The target is the large ribosomal subunit protein uL13 from the DPANN group of archaea, or possibly one domain of it.

Target sequence: MIVNADGAILGRLASKIAKELLRGENVIVVNSEKIVISGNPEAIFKRFHEKKDRGYSSKGPFYPKYPDRILVRSIRGMLPYKKEKGKKALKKLKVYYGNPDNLKGEKISKTSEDLECKFVNLEQVCKKLGAKLG

Its site combines helices, a strand and loops, with hydrophobic side chains lying among many arginines and lysines. The binder is a 68-residue minibinder with three helices.

Starting binder: SEEEDDDEEDYDPEEYEENKRFLKYLEEVGVENLSESQRDIAYDFAALFFAPYRNLMRKFLKLFDKVE

Co-folded model of the target and the binder:
Amino acid sequence: MIVNADGAILGRLASKIAKELLRGENVIVVNSEKIVISGNPEAIFKRFHEKKDRGYSSKGPFYPKYPDRILVRSIRGMLPYKKEKGKKALKKLKVYYGNPDNLKGEKISKTSEDLECKFVNLEQVCKKLGAKLG
Amino acid sequence: SEEEDDDEEDYDPEEYEENKRFLKYLEEVGVENLSESQRDIAYDFAALFFAPYRNLMRKFLKLFDKVE
């Protein structure tokens, strides 16, 4: 199945994709940078800054700072990925920044048009984290 | 495919405890008593900050599966 993530709410999208992967569907996601995060943008940025400032290890960033990587990590966290079932499911997922192959994807979950609260674009969060987005 | 975030995860004990408290709050309030917006926000919070903590994520998903 081909998913258009434009305007999709991160958590709702990730949960729905995880369920489809466990059912055996192959999932391609396009426009991952257009995903939104619901809630007060200031509170979201503050939580990310606190996480970054605490840094448990001297290694590089603890959290992925690119939209496609963030979505993959969110979906992976919703799968039993250490078990064979979860490993097979995760291999069926492919997430793109933008839409390089001009695929017609469908919207499969609630979008920002239906939100009654504030939200922020995932690419805006990624830029704040230091990502260079093209 | 990418497999860089295997076992040497970004464990942050302060974040883990904060996330446990958030999950306990959701249990105490009852997810059926949350507004639609509050549920959206909780899902996004879990997607972003529970992802490294599989036990917390599993518990979150079980909790919300009762109403979804």

All structures and binding effects here are computed predictions, not measurements. Each trial changes the binder and is compared with the baseline, the best design so far. Residues belong to the binder unless marked as the target's.

Does D6Q+Y43V+R54K gain or lose affinity for the target? Neither; predicted affinity is conserved. In helix 2, V43 keeps the tyrosine's contact with target G11 but not R12. In helix 3, K54 still rests against target Y81 but leaves K82, which the loop residue Q6 now grazes. These peripheral contacts seem dispensable in this combination, and the starting design remains the baseline.

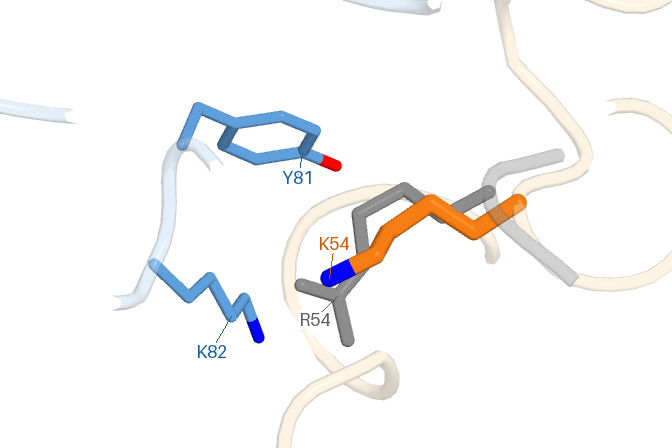
R54K beside target Y81 and K82, with the old side chain gray, the new one orange and target residues blue. Throughout, dashed lines are the polar contacts of just the one model drawn; a bond that most other predictions lack is treated as absent in the text.

Does E14L+I41D+L48F make the binder stickier? No, it is predicted to be far less sticky. L14, in helix 1, gives up a salt bridge to target R54. In helix 2, D41 only brushes target S38, where isoleucine lay against S38, G39 and C117. F48 trades target L10 and I37 for Y63 and I70. Lost hydrophobic fit is a plausible cause, though no single change can be blamed.

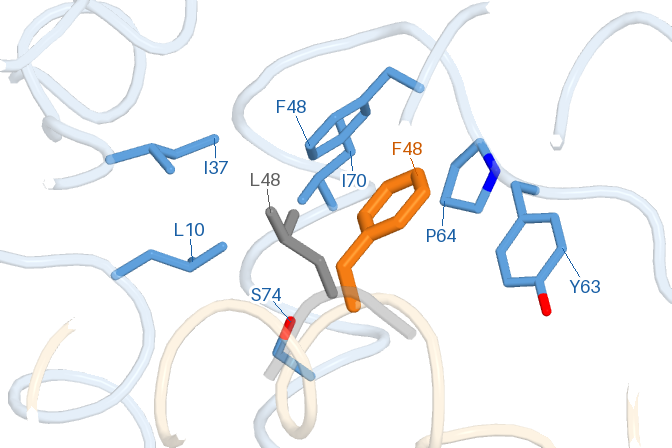
L48F among target L10, I37, F48, Y63 and I70.

What does A47V mean for target engagement? Probably weaker engagement. A47 in helix 2 sits against target L10 and makes a backbone hydrogen bond with S74. Valine keeps these and adds target G11 and M78, but D40 and I41 lose their backbone hydrogen bonds with target S38. The branched side chain may wedge the helix out of its seat.

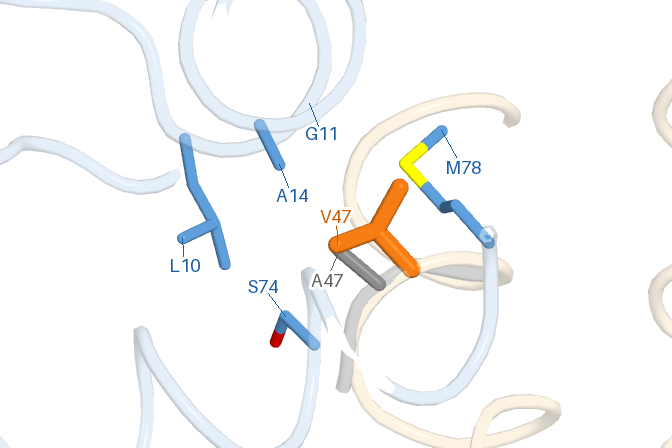
A47V with target L10, G11, S74 and M78.

How does F49I alter recognition of the target? Predicted recognition worsens. The ring of F49, at the end of helix 2, spans target R47, F48 and K51, whereas isoleucine reaches only R47. E14 also loses its salt bridge to target R54. A broad aromatic face seems to cover this patch better than a short, branched chain.

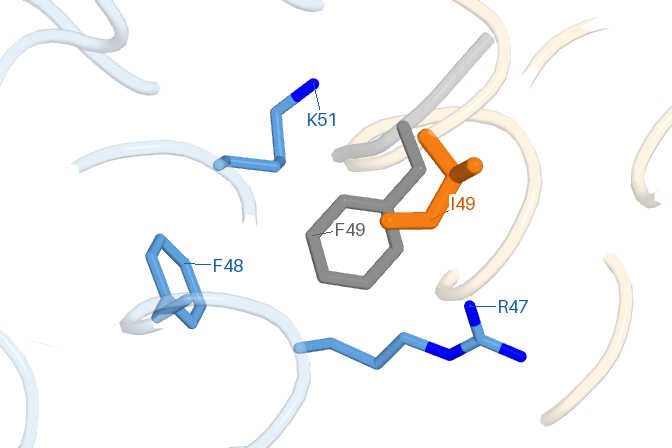
F49I beside target R47, F48 and K51.

Will D10S+D12Y+Y43I+D44F let the binder engage more strongly? No, far less strongly by prediction, and the binder can no longer be placed reliably. Previously, loop residues D10 and D12 met target F62 and R54, Y43 lay against target G11 and R12, and D44 hydrogen-bonded to target G11 and S38. Phenylalanine cannot replace those side-chain bonds, which makes D44F one suspect among these changes.

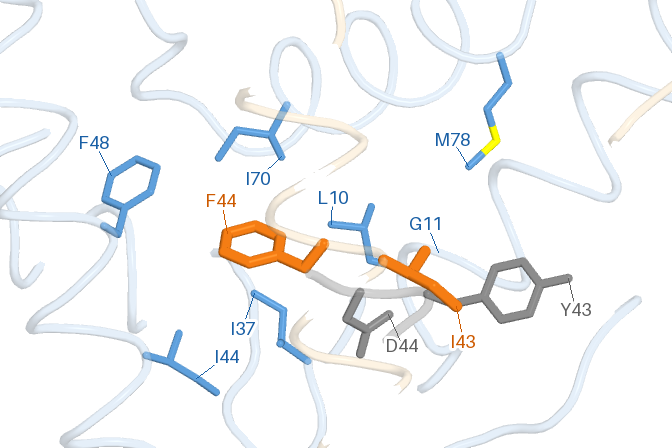
D44F and Y43I near target L10, G11, I37 and M78.

Does E14R raise or lower affinity? Neither; computed affinity holds. The salt bridge from helix 1 to target R54 gives way to a close approach of positive charges, while D10 gains a bridge to target R73. Either the original pair is worth little, as is common for exposed charges, or the new one compensates. The baseline keeps E14.

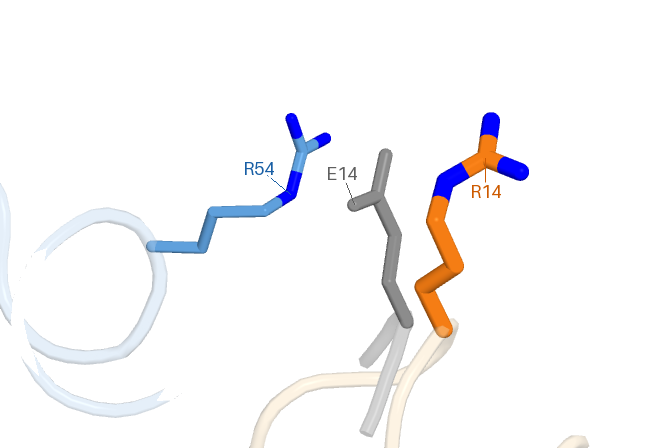
E14R next to target R54.

Is the binder stickier with E14T+E36R+D44G? No, it is expected to be far less sticky. T14 touches target R54 without a salt bridge, and R36 in helix 2 faces target K110 with a like charge where glutamate paired with it. G44 loses the aspartate's hydrogen bonds to target G11 and S38. Since position 14 tolerates even arginine, the damage probably comes from position 36, 44 or both.

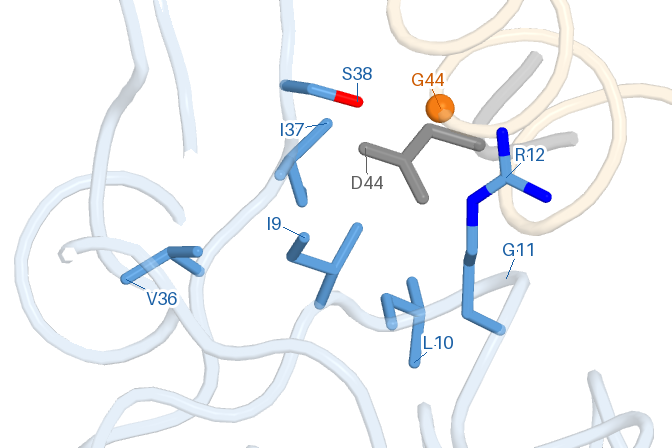
D44G with target G11, R12, I37 and S38.

What consequence does E4P have for engagement? Probably none. Position 4, in the N-terminal loop, has no lasting contact with the target as either glutamate or proline. Restricting the backbone here appears to offer nothing, and the change is not kept.

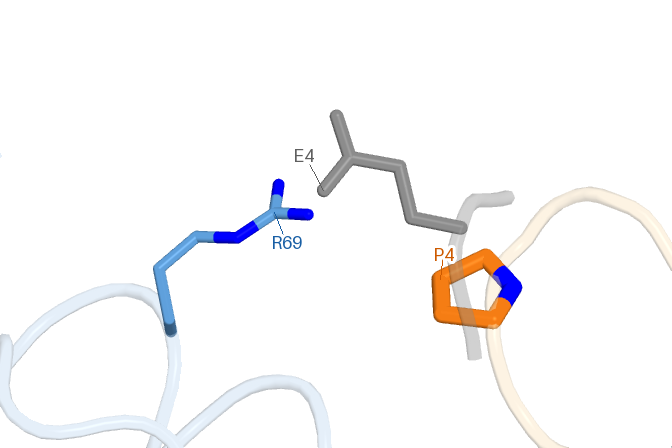
E4P with target R69.

How does D6V+D10E+F45Y+L61M affect recognition? Recognition is predicted to improve. D10 rested against target F62, whereas the longer E10 forms salt bridges with target R73 and R76. V6 grazes target K82, Y45 in helix 2 touches target R47 more lightly than phenylalanine did, and position 61 in helix 3 exchanges target M78 for a faint contact with S15. The new charge pairing is an appealing explanation, but is not tested alone. This design becomes the baseline.

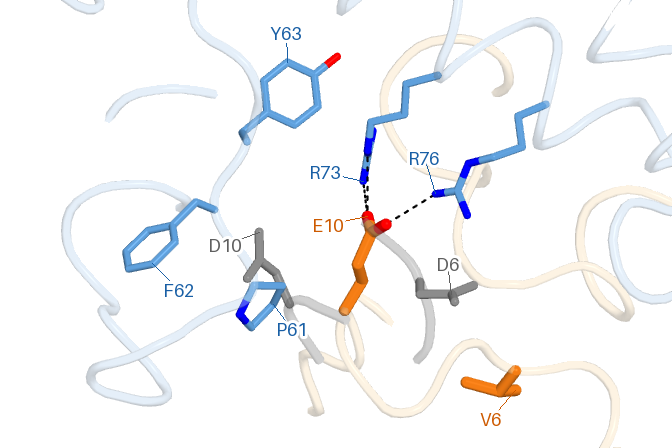
D10E and D6V, with target F62, Y63, R73 and R76.

Will L48W strengthen engagement? No, modelled engagement weakens. Tryptophan keeps the leucine's contacts with target L10, I37 and F48, and extends to Y63, I70 and L122. However, E15 and N19 in helix 1 lose their polar links to target R47. The bulky ring may fill this hydrophobic pocket at the expense of the fit around it.

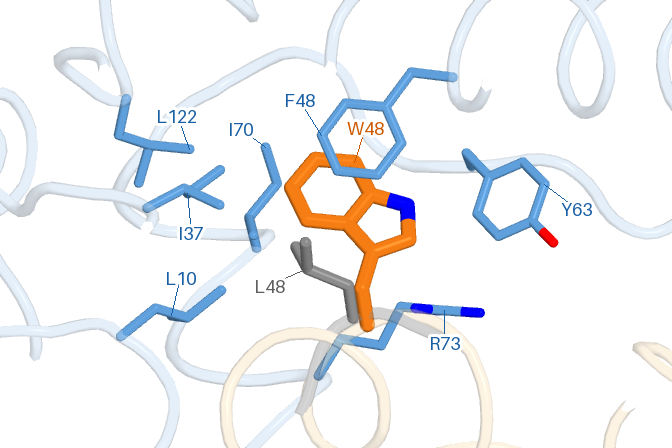
L48W among target L10, I37, F48, Y63, I70 and L122.

Does the P52W variant gain or lose affinity? It loses predicted affinity. P52, in the loop between helices 2 and 3, leans on target R73. Tryptophan adds target P61 and Y63, but E10 loses its salt bridges to target R73 and R76. The ring may crowd out the acidic loop, and losing proline may also loosen the turn.

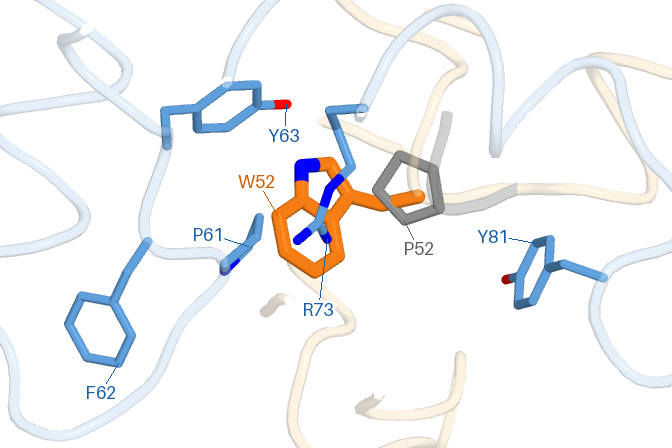
P52W near target P61, Y63 and R73.

Does E8P make the binder stickier? No, it is predicted to be about equally sticky. Neither residue holds a contact with the target from this part of the N-terminal loop, so the charge seems unneeded. The baseline stays as it is.

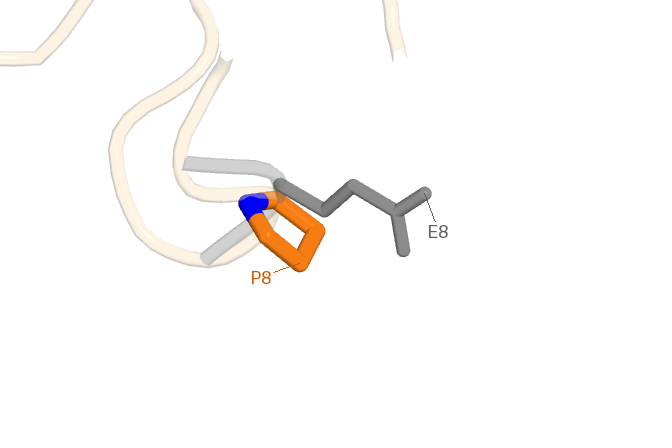
E8P, with no target residue close enough to draw.

What follows from N19A for engagement? Probably stronger engagement. Alanine drops the hydrogen bond from helix 1 to target R47 and makes no contact itself. Elsewhere, D5 reaches target K82, D7 and Y43 hydrogen-bond to target Y81 and S15, and E18 moves away from both the like-charged target E50 and its partner R54. Alanine favors helices more than asparagine does, so the benefit may be indirect. N19A joins the baseline.

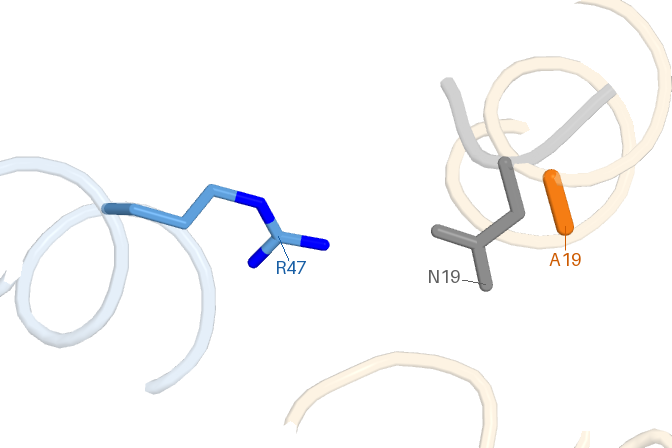
N19A beside target R47.

How does E36D+I41R+P52A alter recognition? Computed recognition becomes far worse. D36 keeps the salt bridge to target K110 and adds one to R12. R41 stays against target S38 and G39 but loses C117, as does the binder's S37, and A52 only skims target R73 and Y81. An added positive charge probably suits this basic surface poorly, though the lost proline could also contribute.

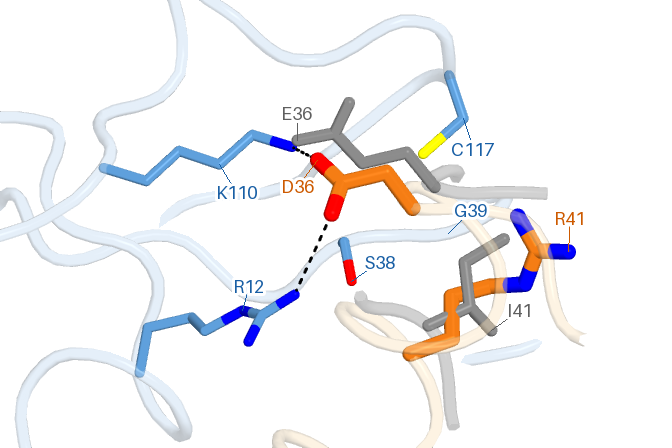
I41R and E36D with target R12, S38, G39, K110 and C117.

Will V6Q+D7W+E36Q+F49Y let the binder engage more strongly? No, less strongly in the prediction. Q6 loses a faint contact with target K82, and W7 swaps a hydrogen bond to target Y81 for contact with R73 and R76. Neutral Q36 cannot keep the salt bridge to target K110. Y49 preserves the ring's contacts and adds target Y63. Removing acids may be the cost, but the effects cannot be separated.

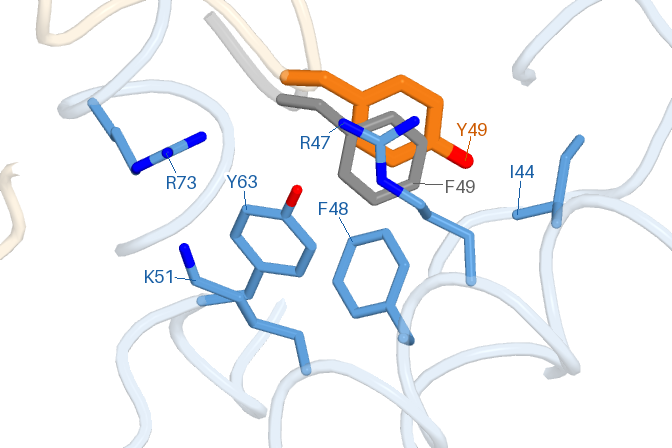
F49Y near target R47, F48, K51 and Y63.

Is affinity gained or lost with D7P+Y43L+R54T? Neither; expected affinity is conserved. P7 loses the hydrogen bond to target Y81, and L43 touches target G11 and R12 instead of G11, S15 and M78. T54 stays against target G77 and Y81, losing a hydrogen bond but also the arginine's proximity to target R76. Relief of that repulsion may offset the losses. The baseline is unchanged.

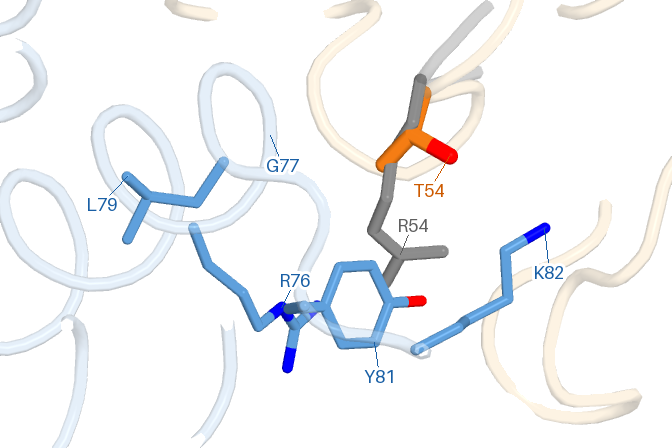
R54T with target R76, G77 and Y81.

Is the binder any stickier with E9K+Y43P+A47L+L48F? No, it is predicted to be far less sticky. The loop residue K9 meets target K59, where glutamate grazed G60. P43 loses target S15 and M78, and proline tends to disrupt a helix. L47 presses against target L10, G11, S74 and M78, while F48 leaves target L10 and I37 for R47 and K51. Together they probably distort the seating of helix 2.

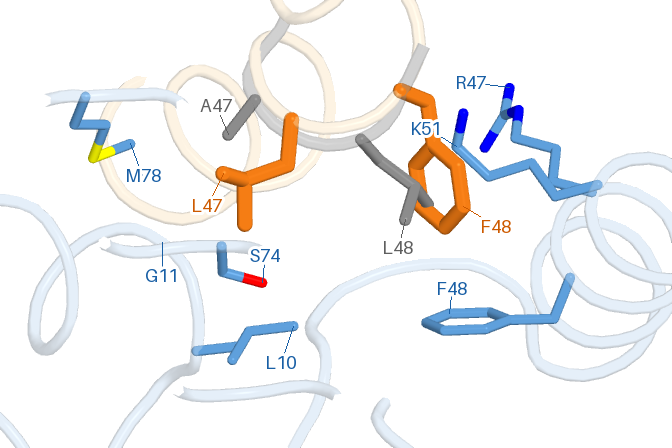
L48F and A47L near target L10, R47, F48 and M78, with the old binder laid onto the new pose.

What does E10M do to engagement? It probably weakens it. In this baseline E10 only lightly touches target R73 and R76, while methionine lies against F62, Y63 and R73. D5 and D7 also lose their contacts with target K82 and Y81. A negative charge may hold the loop near these arginines better than a hydrophobic chain can.

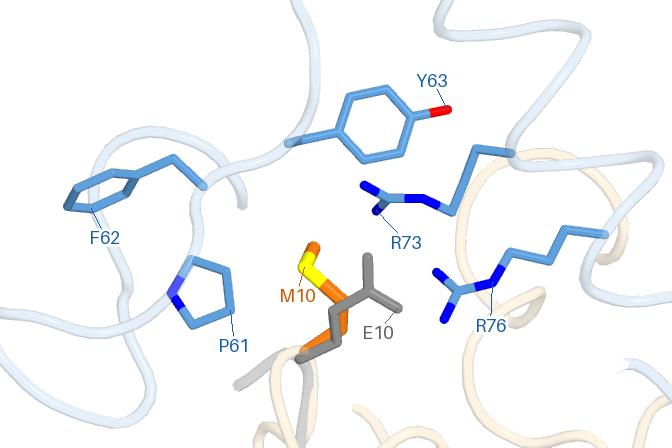
E10M among target F62, Y63, R73 and R76.

How does E8P+F22L+A42K change recognition? Predicted recognition improves. None of these positions, in the N-terminal loop, helix 1 and helix 2 respectively, contacts the target steadily before or after, and Y43 loses its hydrogen bond to target S15. The contacts do not explain the gain. E8P alone was neutral on an earlier baseline, so the others may act through the binder's own fold. All are carried forward.

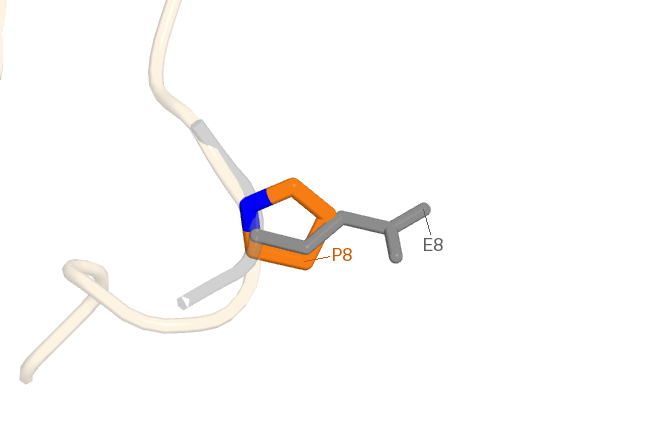
E8P, with no target residue within drawing range.

This design is the best overall, carrying D6V+E8P+D10E+N19A+F22L+A42K+F45Y+L61M. It is predicted to bind far better than the starting design, with a confidently modelled interface.

Final binder: SEEEDVDPEEYDPEEYEEAKRLLKYLEEVGVENLSESQRDIKYDYAALFFAPYRNLMRKFMKLFDKVE

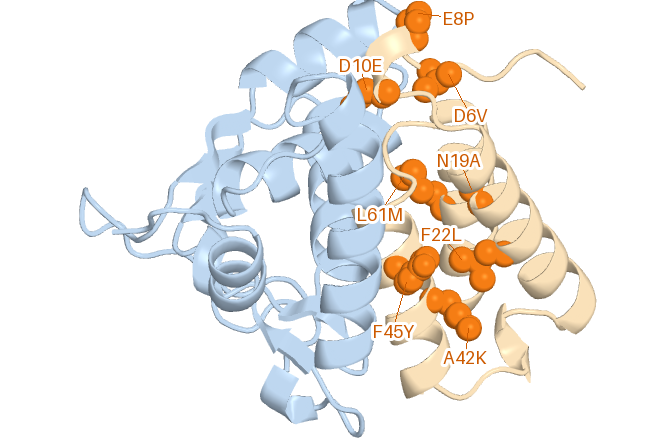
The final complex, with the target pale blue, the binder pale orange and side chains that differ from the start as orange spheres.

The predictions favor a binder that seats helix 2 closely against the target. They prefer small A47 by target L10 and S74, leucine at 48 in the pocket of target L10, I37 and F48, and an aromatic ring at 49 over target R47 and F48. Proline suits the turn at 52. D44, hydrogen-bonded to target G11 and S38, and hydrophobic I41, against target C117, also look worth keeping, though they were only changed alongside other residues.

Around this core, the predictions favor acids facing the target's positive charges, with E10 near target R73 and R76, E15 near target R47 and K51, and E36 and D40 near target R12 and K110. Positions 4, 8, 14 and 54 appear more forgiving, as does 43 for valine or leucine, and alanine is preferred to asparagine at 19. The things to avoid are extra bulk at 47, 48 or 52, loss of the acid at 10, 36 or 44, and probably any charge at 41. At this site, a larger side chain often touches more of the target yet is predicted to bind less well.